Student: The target is a UPF0149 family protein from Alkalisalibacterium limincola.

Target sequence: MQDLPAHEAVAEDVRRKGLGVDASELHGLLAGYVCGGGQVTGSDWLGTVMLDEQAPRPAEGEALDTVFKATTGQLADADFGFALLLPHESQSLEQRAAGLLGWCRGFLGGFGLAAGAKPPLSEESAEALEDLGKIAGSQLSYDDPEGDEQALEEVAEFVRVAALLLHGDCVLGPARRRRLH

Starting minibinder: MKIFEFLSEERKKRLRKSFEELSELSEEMKKKGFDPKIVLELLAEGRYMFSEEEWEEYVEELLEILKER

Here is the predicted structure of the unmutated complex.
Amino acid sequence: MQDLPAHEAVAEDVRRKGLGVDASELHGLLAGYVCGGGQVTGSDWLGTVMLDEQAPRPAEGEALDTVFKATTGQLADADFGFALLLPHESQSLEQRAAGLLGWCRGFLGGFGLAAGAKPPLSEESAEALEDLGKIAGSQLSYDDPEGDEQALEEVAEFVRVAALLLHGDCVLGPARRRRLH
Amino acid sequence: MKIFEFLSEERKKRLRKSFEELSELSEEMKKKGFDPKIVLELLAEGRYMFSEEEWEEYVEELLEILKER
């Protein structure tokens, strides 16, 4: 199973390609699209998730190609090895939190694009999707540095689990039901 | 006030517990020789089929059965 590239490497590839989107938000967009049941290949995923047929096509081995391969492989991992692409831990709390909010915005956009308005979700996944919306729409004040560091780590894990549950509901469950028919 | 305070400790614990149960079920089923891909699909289908309360009861019963074998 392939690891995500460093956030900075992805951000550099985004800049080189002129995409005008934050790297965390772009990873969220891809993850949301895949978790919502969207079909996409490594060569066309940027155009698909950004709704732009003129989007560049990642070449094999570029950071954005690695992001695609890592994301799809990690979501299929039986040991739940899916990771969020977030700014490095050495970045400021504000930068890392903004990355998480951007990731959630991207995720909701991609998920909505793939799954539509009323996907058939379990009760817990429906609640998790609502929580992602609240997280994505948060306005943050950084008044408690130690508490804020802990909260960011806990909420990042919450977001990771939410994505995995949504993927299960929208991709794995339907795949099983199709095989039984 | 810390960031994300609207997301209660109870809510975070509940989601984490659900994930930990899912992870434990997956491990026990793999120990019994189920294909990992099939395990994930079966668990996702079970979660969809049951309400949250029904799922919690089913998970507890499944874990007891799997650990006895």

All structures and binding outcomes here are computed predictions, not measurements. What happens with L40P, A44E and E52Q in the binder?

Tutor: They are predicted to be severely damaging, leaving no reliable pose. Binder Leu40 originally rests against target Ala78, Phe80 and Leu172, and binder Ala44 against target Gly168 and Leu172. Proline may disrupt the binder's second helix, while glutamate may crowd a snug site.

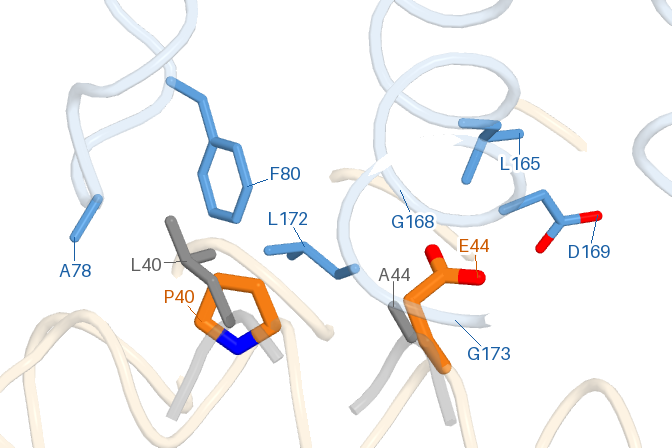
A44E and L40P near target Phe80, Gly168 and Leu172, with old side chains gray, new ones orange and target residues blue. Here and below, any dashes link polar atoms that lie close in one sampled model; a bond that most other predictions lack is treated as absent in the text.

Student: What about L15Y and S23R?

Tutor: This variant is also predicted to be very damaging, and its placement is uncertain. Binder Leu15 had nestled among target Phe158, Val161 and Leu165, where tyrosine may be too bulky. Replacing binder Ser23 could also force a long, charged side chain against target Phe80.

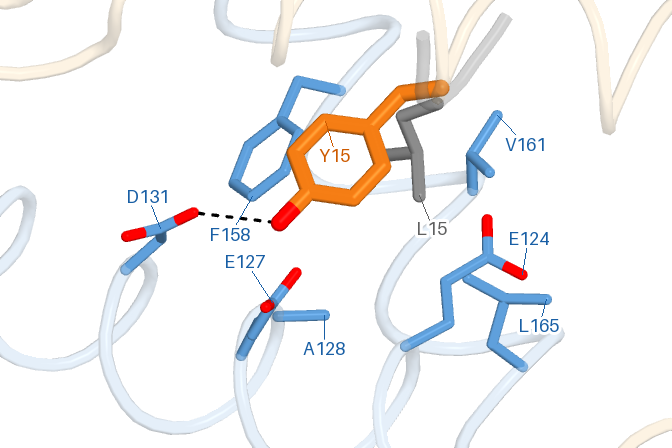
L15Y near target Phe158, Val161 and Leu165.

Student: And I3F, F19I and E45T?

Tutor: The prediction is strongly damaging. Binder residue 3 loses target Leu152 and its backbone hydrogen bond to target Asp148, while residue 45 loses its salt bridge to target Arg176. Binder Ile19 keeps the old ring's partners. No single swap can be blamed.

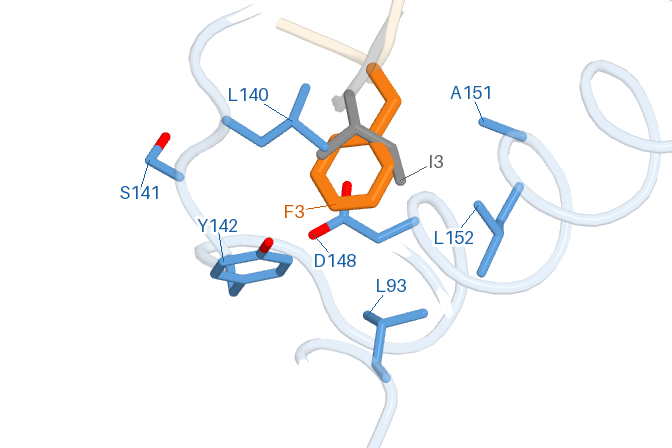
I3F near target Leu140, Tyr142 and Asp148.

Student: How do F19V and E45R fare?

Tutor: They are predicted to be badly damaging, with no dependable binding arrangement. Valine may be too short to replace binder Phe19 against target Phe80, Val161 and Leu164. Reversing the charge of binder Glu45 probably turns attraction to target Arg176 into repulsion.

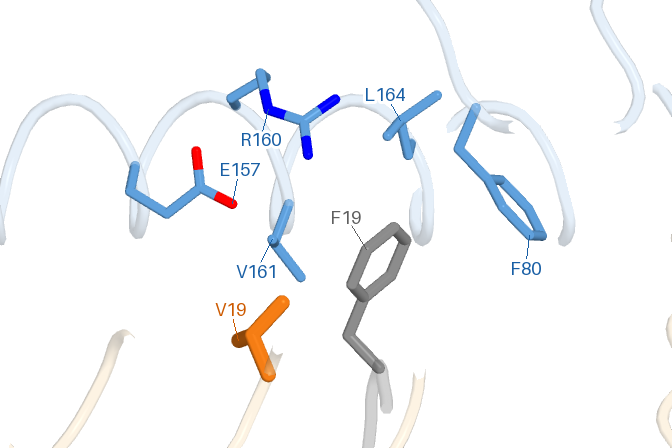
F19V, overlaid on the incumbent's pose, near target Phe80, Val161 and Leu164.

Student: What do F4I, L7M and R11E do?

Tutor: A severely damaging effect is predicted, and the new contacts are unclear. Binder Phe4 and Leu7 had covered a largely hydrophobic patch around target Val155. Binder Arg11 had formed salt bridges with target Glu124, Glu127 and Asp131, which would likely repel glutamate.

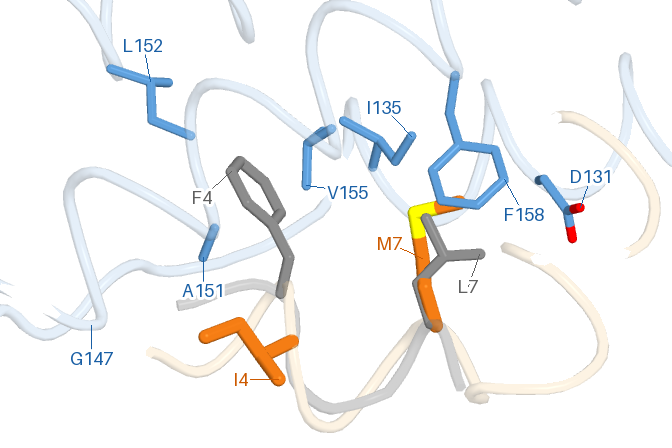
F4I and L7M near target Ile135, Val155 and Phe158.

Student: How about L15R, E41Y and E52L?

Tutor: These are predicted to be highly damaging, and no convincing pose emerges. Arginine brings charge and length into binder Leu15's mostly nonpolar site, plausibly another poor fit. Tyrosine cannot reproduce binder Glu41's salt bridge to target Arg179.

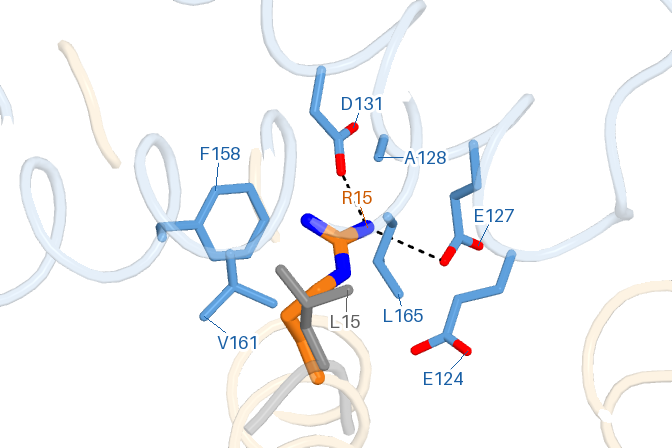
L15R near target Glu124, Phe158 and Val161.

Student: What follows from F4Y, K12R and K30L?

Tutor: The combination is predicted to be very damaging. Binder residue 4 leaves target Leu100, Leu101, Ile135, Leu140 and Val155 for Ala151 and Glu154, hydrogen bonding to the latter. Its new hydroxyl may be unwelcome in the oily pocket. Binder Arg12 preserves the salt bridge to target Glu154, but binder Leu30 gives up the one to target Asp79.

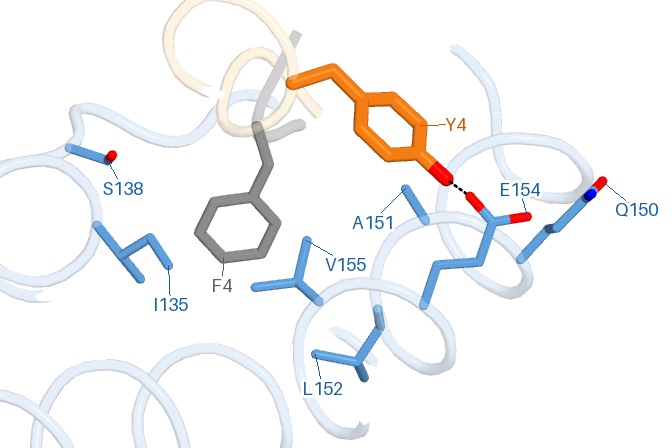
F4Y near target Ile135, Ala151 and Glu154.

Student: And G46A?

Tutor: This swap is predicted to be advantageous, so the variant replaces the starting design as the incumbent. Neither residue steadily touches the target, and the contacts don't explain the gain. Alanine favors helices more than glycine does, so it may steady the binder's second helix.

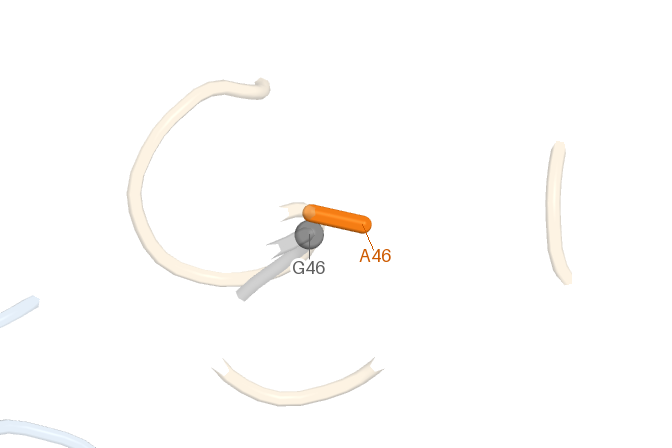
G46A, with no target residue near enough to draw.

Student: What does E27V do?

Tutor: It is predicted to be tolerated, with essentially no change, and is not carried forward. It removes a negative charge from the binder's first helix near target Asp79, but valine finds no lasting partner. That repulsion may cost little.

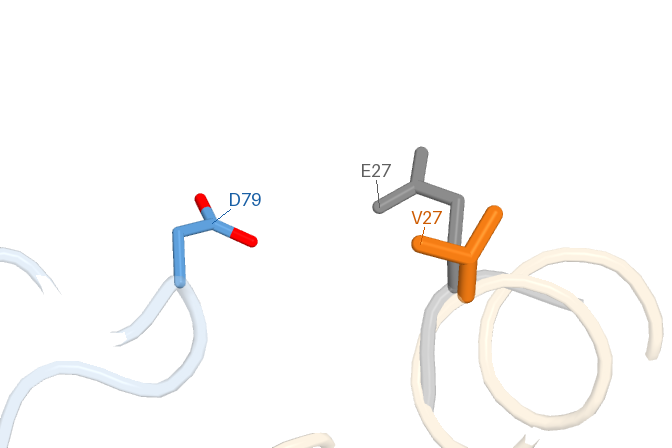
E27V near target Asp79.

Student: What about L22Q and R47Y?

Tutor: The pair is predicted to be severely damaging, without a trustworthy pose. In the incumbent, binder Arg47 hydrogen bonds to target Ser122 and Ser125 and pairs with target Asp169, a charge interaction tyrosine cannot supply. Glutamine may also suit target Phe80 less well than binder Leu22 does.

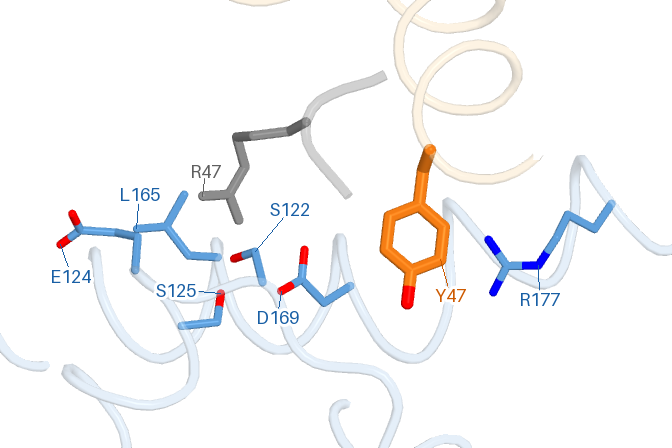
R47Y, overlaid on the incumbent's pose, near target Ser122, Ser125 and Asp169.

Student: And I3F with R47W?

Tutor: Again the prediction is strongly damaging, and the binder's position is unresolved. Tryptophan likewise lacks the charge to pair with target Asp169. Phenylalanine may fit poorly where binder Ile3 meets target Leu140, Tyr142 and Leu152.

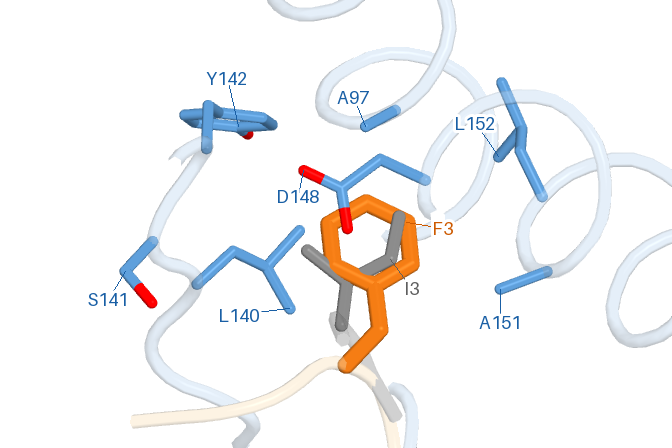
I3F near target Leu140, Tyr142 and Leu152.

Student: How do K2N, R11M and E41L turn out?

Tutor: They are predicted to be very damaging, leaving no clear binding mode. Binder Lys2 had only touched target Gly147. The likelier cost is neutralizing binder Arg11 and Glu41, which had paired with the target's acidic cluster and Arg179, respectively.

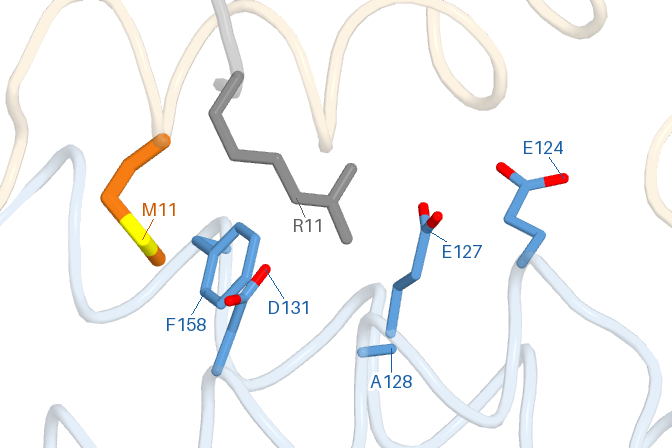
R11M near target Glu124, Glu127 and Asp131.

Student: What happens with F6M?

Tutor: Even alone, it is predicted to be severely damaging. In the binder's opening loop, Phe6 lies against target Lys134 and Ile135; methionine keeps the lysine but trades the isoleucine for target Ser138. Binder Ile3 also loses its backbone hydrogen bond to target Asp148, suggesting that the ring helps seat the whole loop.

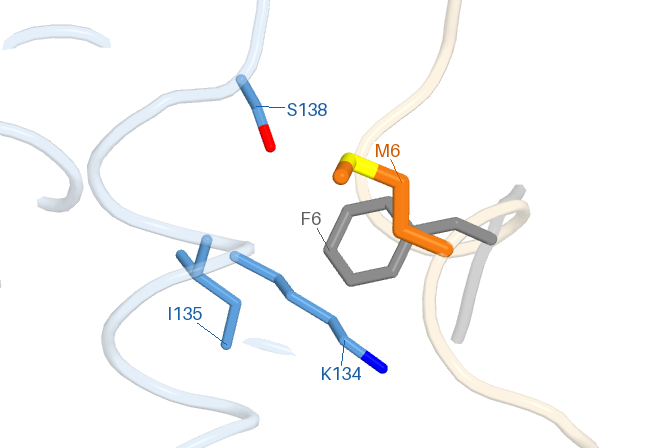
F6M near target Lys134, Ile135 and Ser138.

Student: And S18T with M49Q?

Tutor: Together they are predicted to be advantageous, and both join G46A in the incumbent. Binder Ser18 only grazes target Glu124, whereas threonine hydrogen bonds to it and also meets target Leu165. A hydroxyl plus a methyl seems suited to this boundary between polar and oily surface. Binder residue 49 has no persistent contact before or after, though it could still contribute.

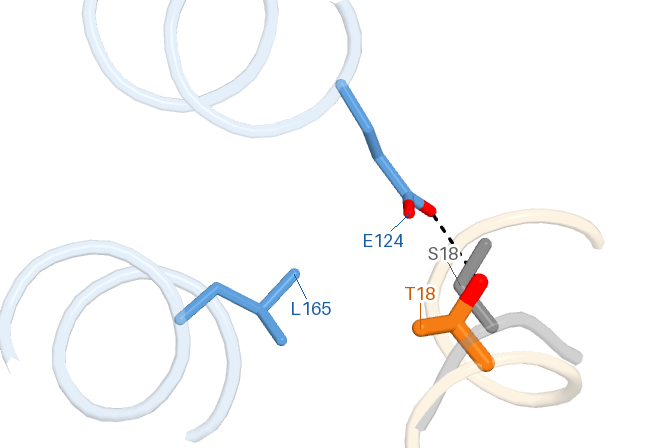
S18T near target Glu124 and Leu165.

Student: What about F4M, R11D and R14K?

Tutor: A highly damaging result is predicted, with no reliable placement. Aspartate probably repels target Asp131, binder Arg11's partner, and methionine may fill binder Phe4's pocket less well. Lysine retains the charge that binder Arg14 offered target Glu127.

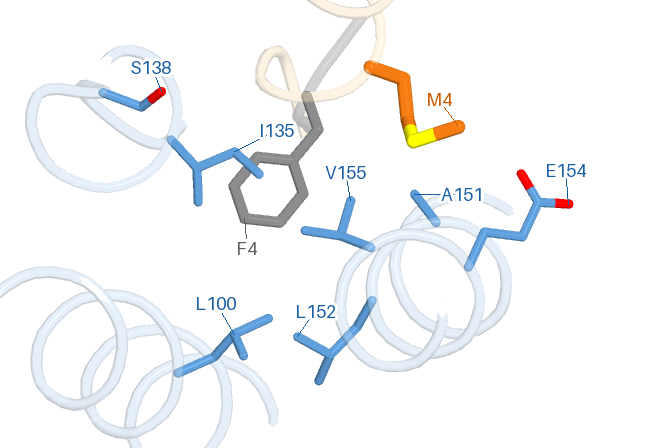
F4M near target Leu100, Ile135 and Val155.

Student: How do I3V, L40R and R47M fare?

Tutor: They are predicted to be strongly damaging. Binder Val3 keeps target Leu140 but loses Tyr142, Asp148 and Leu152. Binder Met47 forfeits the hydrogen bonds to the target serines and the salt bridges to target Glu124 and Asp169. Binder Arg40 gains hydrogen bonds to the target backbone at Leu75 and Asp77, apparently too little to compensate.

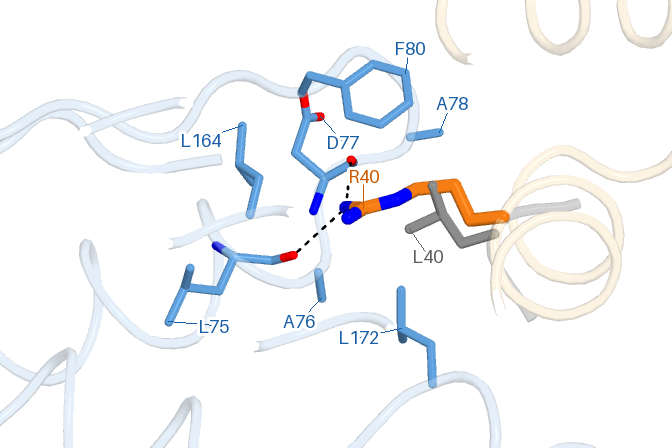
L40R near target Leu75, Asp77 and Phe80.

Student: And F19M, L42I and R69E?

Tutor: This variant is predicted to be advantageous and becomes the incumbent. Binder Met19 keeps target Phe80 and Val161 but loses Leu164. Binder Ile42 touches target Arg176 as leucine did, and residue 69 still has no steady partner. Elsewhere, binder Met1 gains a backbone hydrogen bond to target Asp143. Flexible methionine may fit better than the branched isoleucine and valine did, but the contacts don't reveal which swap helps.

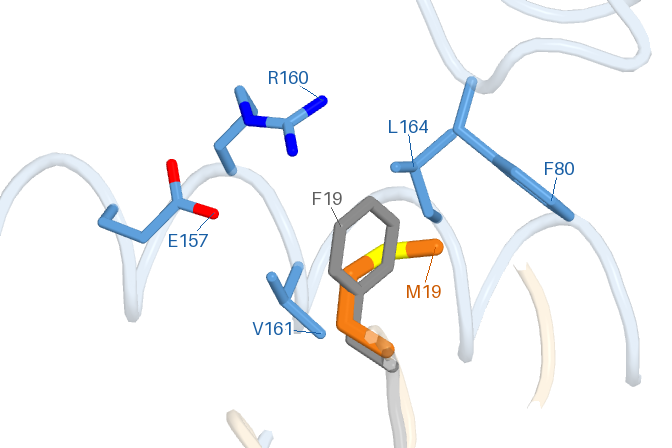
F19M near target Phe80, Val161 and Leu164.

Student: Which design is best overall?

Tutor: This incumbent, carrying S18T, F19M, L42I, G46A, M49Q and R69E. Together they are predicted to be greatly advantageous over the start, with a confidently modelled interface.

Final sequence: MKIFEFLSEERKKRLRKTMEELSELSEEMKKKGFDPKIVLEILAEARYQFSEEEWEEYVEELLEILKEE

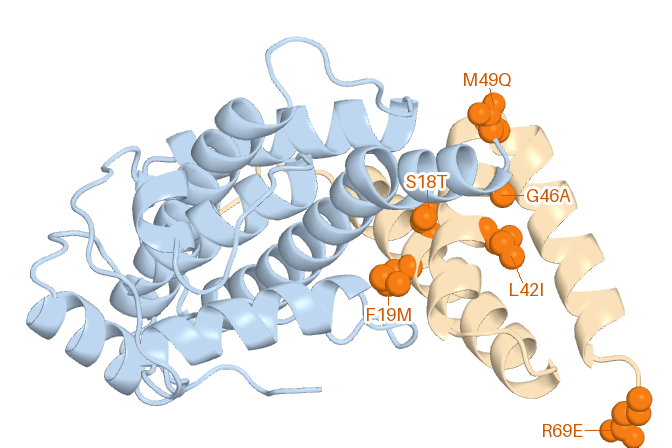
The final complex, with the target pale blue, the binder pale orange and changed side chains as orange spheres.

Student: So what does this target want from a binder?

Tutor: The predictions favor a hydrophobic opening loop, with binder Ile3, Phe4, Phe6 and Leu7 covering the region around target Ile135, Leu140 and Val155. In the binder's first helix, they favor Arg11 facing the target's acids, Thr18 beside target Glu124, and nonpolar Leu15, Met19 and Leu22 along the surface around target Val161 and Phe80. In its second helix, they favor Leu40, a small Ala44, helix-friendly Ala46, acidic Glu41 and Glu45 facing target arginines, and Arg47 reaching target Asp169.

They disfavor methionine at binder position 6, removing or reversing those paired charges, bulk or charge at 15 and 44, and proline at 40. Of these preferences, only Phe6 and Ala46 rest on single swaps; the rest are inferred from contacts and combined changes.